Nanobody design against a cyclase family protein

The target is a cyclase family protein from the Terrabacteria group.

Target sequence: MSVHDLVSLLSSARTFDLEHDRFTGAAIYPGHWPGFVYTLHRHHEVVEGQHRTSASGTIMMAEHSGTHIDALCHQAVDMEMFGGIRVTPSVQTPRGFTDLGVETIAPIMRRGVLLDVARAKGIDFLDSGYLVTADDLEAAVDAQGVVIEEGDCILVRTGWGQNFADAESYLQASGVSAGGAQWLADRRPFLCGADNVAFDFPDNVDIEIGLLPSHTILIVRNGIHIVENLNLEELAAASTSDFLFVCIPLKFHGVTGSPVRPVAITTH

Starting nanobody, numbered sequentially along the chain: QVQLVESGGGLVQVGGSLRLSCVVSGSDVFLPDIGWYRQAPGKRREMVADIYLFGGTAYAGSVKGRFTISRDNAKKTSYLQMNNVKPEDTGVYYCRLEFGGIYWGQGTQVTVSS

All structures and outcomes below are computational predictions, judged at the binding interface, and none is measured.

1. The first candidate makes the change F30Y in CDR1, where the binder's Phe30 rests against the target's Pro30. Predicted binding is stronger, and this becomes the current lead. Tyr30 keeps the aromatic ring and adds a hydroxyl, yet it only grazes Pro30, so the contacts do not explain the gain.

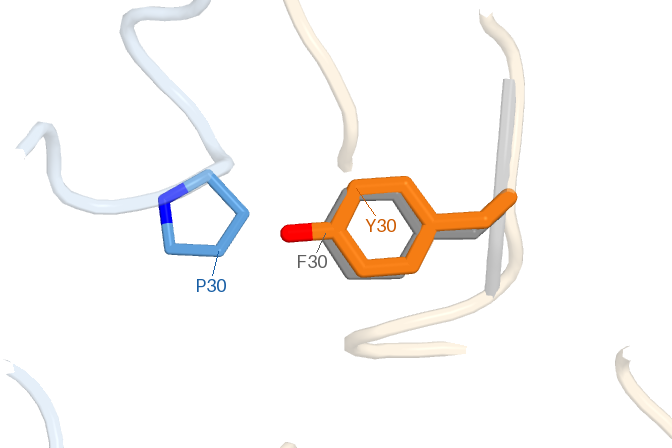
F30Y beside the target's Pro30, with the old side chain gray, the new one orange and target residues blue. Each close-up shows one of several predicted models, with close polar atoms joined by dashes; a bond that most other predictions lack is treated as absent in the text.

2. D28Q replaces a CDR1 aspartate that lies against the target's Trp33. Predicted affinity is essentially unchanged, and the current lead stays. Gln28 makes the same contact, suggesting that it does not require a negative charge.

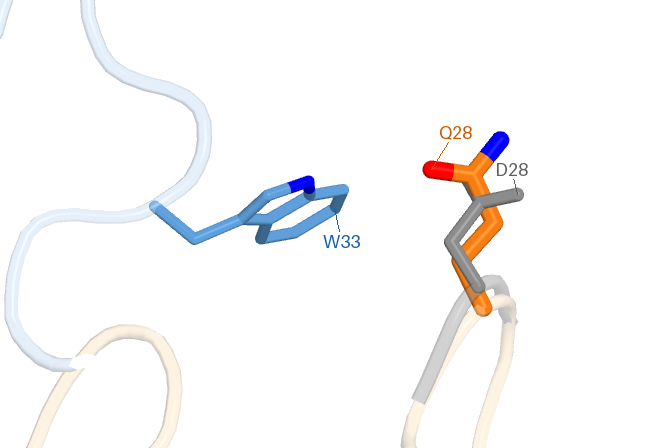
D28Q and the target's Trp33.

3. A58V enlarges a CDR2 alanine that has no consistent contact with the target. The calculation finds little difference, so the change is not kept. Val58 reaches the target's Val205, a reasonable hydrophobic pairing that brings no clear benefit alone.

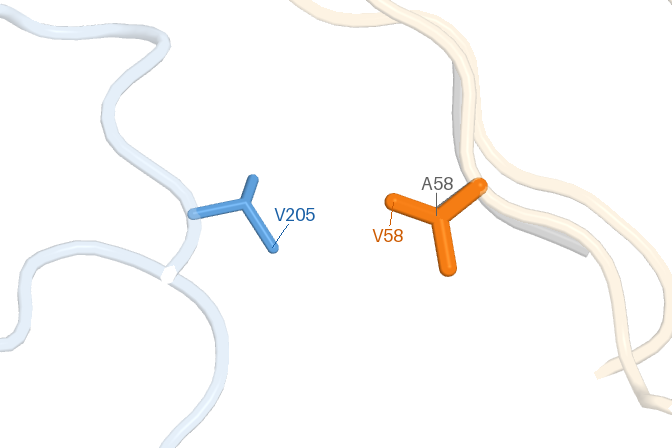
A58V and the target's Val205.

4. This candidate combines P32V, L53M and G55D. The binder's Pro32 meets the target's Pro30, while Leu53 contacts Pro30 and Pro202 and makes a backbone hydrogen bond to Asp203, which Gly55 just brushes. The combination is computed to be unfavorable and is dropped. Val32 and Asp55 keep the old contacts, and Met53 adds the target's Tyr29 and Leu171 to those of leucine. Placing a carboxylate near Asp203, or losing proline's rigidity, may outweigh the extra packing, but the effects cannot be separated.

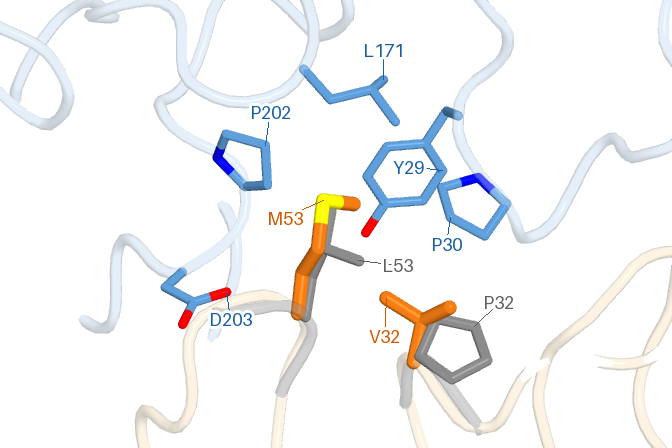
L53M and P32V with the target's Tyr29, Pro30, Leu171, Pro202 and Asp203.

5. D33S, L53F and G100S alter all three CDRs. The binder's Asp33 lightly touches the target's Leu211, Leu53 sits against Pro30 and Pro202 with its backbone bonded to Asp203, and Gly100 shares a backbone hydrogen bond with Pro30. Predicted affinity falls sharply, and the current lead stands. The candidate cannot be placed reliably on the target. Phenylalanine may be too bulky between the prolines, or serine may disturb a backbone shape that glycine allows.

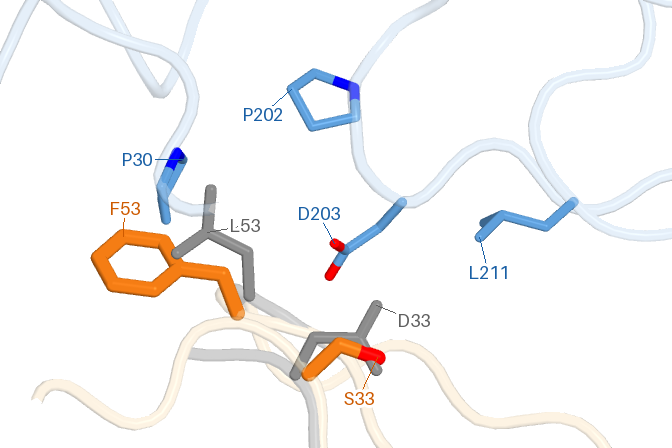
L53F and D33S with the target's Pro30, Pro202, Asp203 and Leu211.

6. F99Y adds a hydroxyl to the CDR3 ring that contacts the target's Trp33. It is predicted to destabilize the complex and is set aside. Tyr99 touches both Trp33 and Pro30, and the binder's Asp33 gains a hydrogen bond to the target's Tyr29. However, the binder's Asp28 leaves Trp33, and Gly101 loses its backbone hydrogen bond with the target's Gly31. Accommodating the hydroxyl may shift the loops at a net cost.

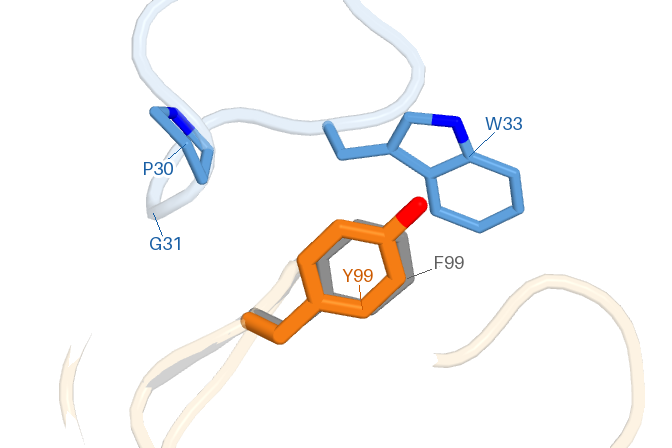
F99Y with the target's Pro30, Gly31 and Trp33.

7. Y52F, L53P and F54S change consecutive CDR2 residues. Tyr52 contacts the target's Asp203, Val205 and Leu211; Leu53 contacts Pro30 and Pro202; and Phe54 nestles among Leu171, Gln172, Phe201, Pro202 and Asp203. Both Leu53 and Phe54 also bond to Asp203 through their backbones. The calculation strongly disfavors this candidate, which is discarded. No dependable binding arrangement emerges. Proline has no backbone NH to donate and serine cannot fill the space of a phenyl ring, so either could undermine this loop.

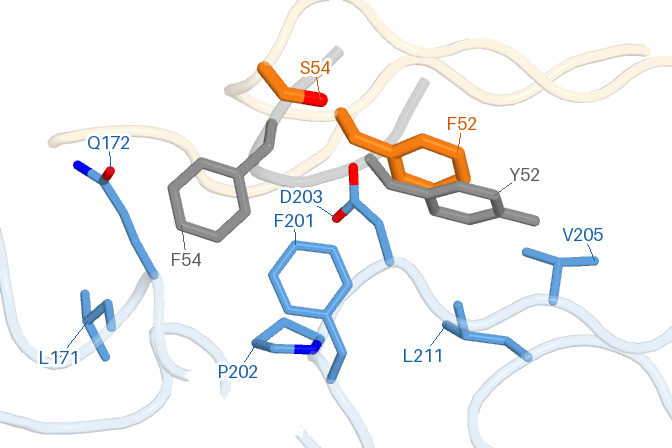
F54S and Y52F overlaid on the earlier design's pose, with the target's Leu171, Gln172, Phe201, Pro202, Asp203, Val205 and Leu211.

8. D28I puts a branched hydrophobic residue in place of the aspartate against the target's Trp33. Predicted binding is weaker, so Asp28 stays. The isoleucine makes no lasting target contact, and the binder's Val29 takes over at Trp33. The binder's Tyr30 now lies against Pro30 and hydrogen-bonds to the backbone of the target's own Ile28, while the Gly101 bond to Gly31 disappears. Since glutamine was tolerated, binder position 28 may need a polar or less branched residue to keep CDR1 in place.

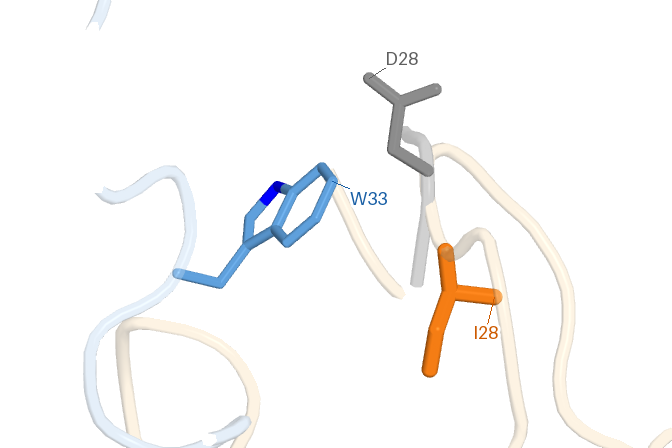
D28I and the target's Trp33.

9. Y30P, G56K and A58V are made together. The binder's Tyr30 grazes the target's Pro30, Gly56 makes a backbone hydrogen bond to Asp203, and Ala58 has no regular partner. Predicted affinity rises, and all three changes enter the current lead. Lys56 keeps the backbone bond and lays its side chain along Asp203 and Val205, Val58 meets Val205, and the new proline makes no stable contact. The binder's Phe99 gains the target's Pro30, while Asp28 loses Trp33, Tyr52 loses Asp203 and Gly101 loses its bond to Gly31. A positive charge near Asp203 is a plausible source of the gain, though this candidate does not isolate it.

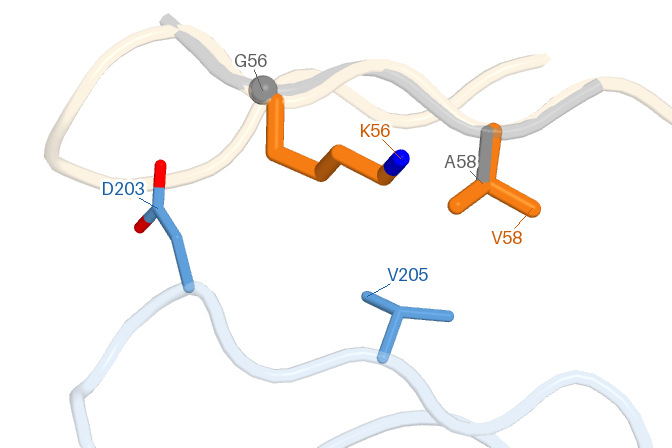
G56K and A58V with the target's Asp203 and Val205.

10. K56H replaces the lysine that contacts the target's Asp203 and Val205 and bonds to Asp203 through its backbone. The change is computed to be unfavorable, and lysine is retained. His56 preserves those contacts, but the binder's Val58 loses Val205. A shorter, mostly neutral ring probably complements this acidic spot less well than a flexible, positive chain.

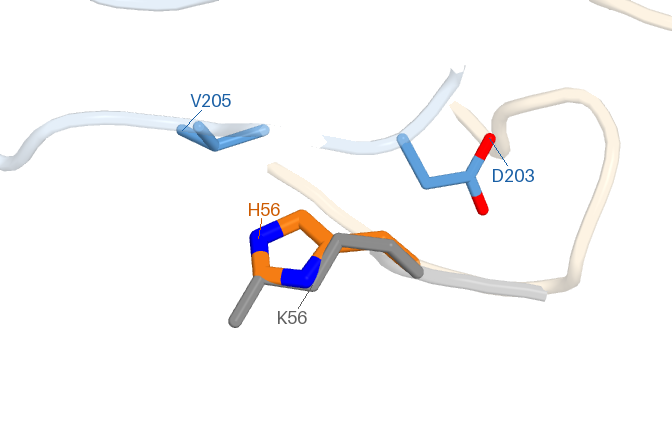
K56H with the target's Asp203 and Val205.

11. The next candidate carries F54I, G55V and G101P. Phe54 contacts the target's Leu171, Gln172, Phe201, Pro202 and Asp203, the backbones of Phe54 and Gly55 both bond to Asp203, and Gly101 is only marginally in touch with Gly31. Predicted binding is much weaker, leaving the current lead in place. The modelled position on the target is too uncertain to assign contacts. Losing the ring could spoil the fit, and replacing glycines with more restrictive residues could distort either loop.

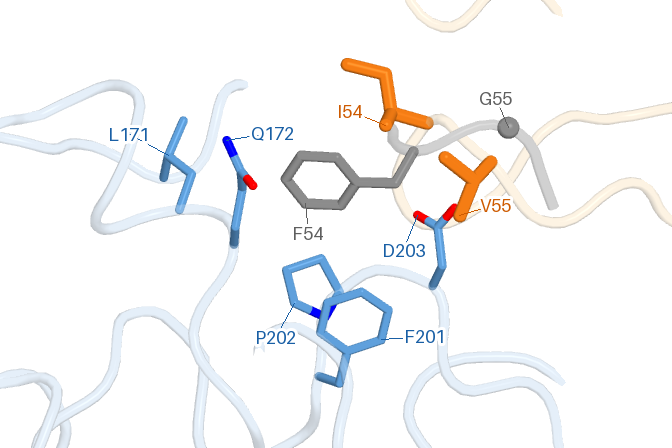
F54I and G55V overlaid on the earlier design's pose, with the target's Leu171, Gln172, Phe201, Pro202 and Asp203.

12. D33L, E98Y and F99G replace two acidic residues and an aromatic one. The binder's Asp33 skims the target's Tyr29 and Leu211, Glu98 skims Pro30 and Gly31, and Phe99 presses against Pro30 and Trp33. The set is predicted to destabilize the complex severely and is rejected. No trustworthy pose is found. Removing the Phe99 ring is a likely cause, although the larger nonpolar groups at 33 and 98 may contribute.

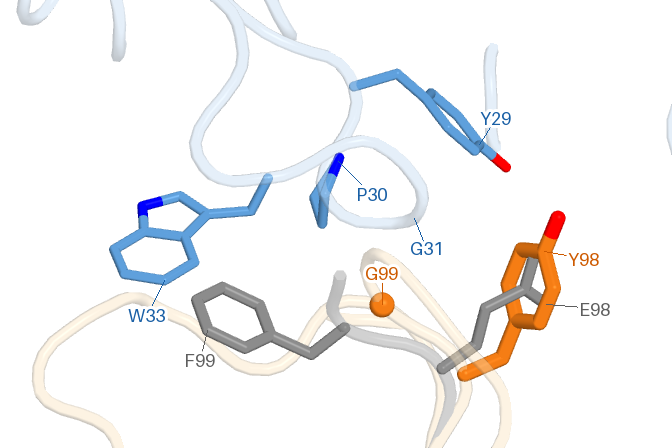
F99G and E98Y overlaid on the earlier design's pose, with the target's Tyr29, Pro30, Gly31 and Trp33.

13. Y52R exchanges the CDR2 tyrosine that lies against the target's Val205 and Leu211. Predicted affinity falls steeply, and Tyr52 stays. Arg52 touches Asp203 and Leu211 but loses Val205. This hydrophobic patch seems to prefer an aromatic ring, and bringing a positive charge near Asp203 does not compensate.

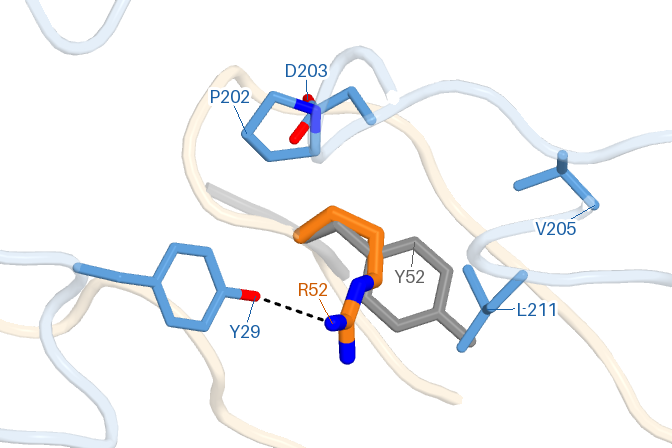
Y52R with the target's Tyr29, Pro202, Asp203, Val205 and Leu211.

14. P30Y restores tyrosine in CDR1, replacing a proline with no consistent target contact. The change is favored by the calculation and is kept. Tyr30 rests against the target's Pro30, Asp28 returns to Trp33, and Gly101 regains its backbone bond with Gly31. The ring's contact and the recovery of its neighbors probably both help. This also suggests that candidate 9 gained through its CDR2 changes, despite the proline.

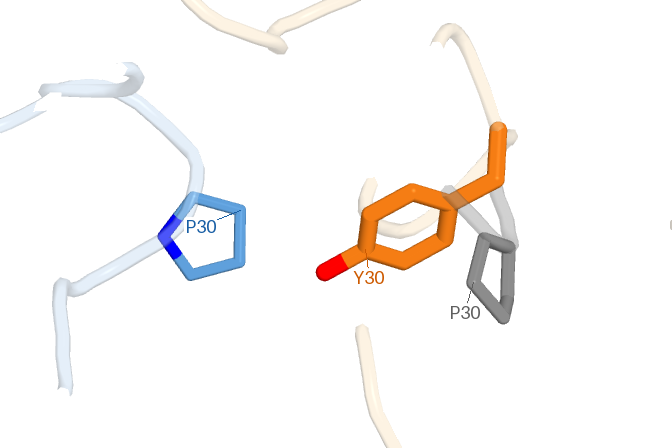
P30Y and the target's Pro30.

Candidate 14 is the best design overall. It differs from the start by F30Y, G56K and A58V, with much stronger predicted binding and a confidently modelled interface.

Final sequence: QVQLVESGGGLVQVGGSLRLSCVVSGSDVYLPDIGWYRQAPGKRREMVADIYLFGKTVYAGSVKGRFTISRDNAKKTSYLQMNNVKPEDTGVYYCRLEFGGIYWGQGTQVTVSS

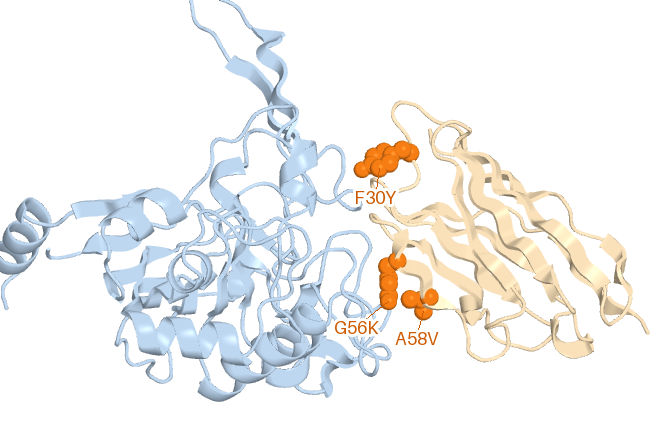
The final complex, with the target pale blue, the binder pale orange and side chains that differ from the start shown as orange spheres.

The predictions favor a binder that grips two mostly loop regions of the target. Around the target's Asp203, CDR2 supplies backbone hydrogen bonds from positions 53 to 56. Its preferred side chains are Tyr52 against Val205 and Leu211, Leu53 against Pro30 and Pro202, Phe54 beside Leu171 and Phe201, and a long, positive Lys56 along Asp203 and Val205. Val58 adds a hydrophobic contact that was neutral alone.

Around the target's Pro30, Gly31 and Trp33, the calculations favor the binder's Tyr30 and Phe99 rings and a polar residue at 28. Pro32 adds packing, and Gly100 and Gly101 provide backbone hydrogen bonds.

The predictions argue most strongly against arginine at binder position 52, and also against isoleucine at 28, proline at 30, histidine at 56 and tyrosine at 99. Replacing Leu53, Phe54 or the glycines at 55, 100 and 101, or removing the ring at 99, also looks risky, though these changes were tried only in combinations. Extra contacts alone do not ensure stronger predicted binding, especially when existing ones are displaced.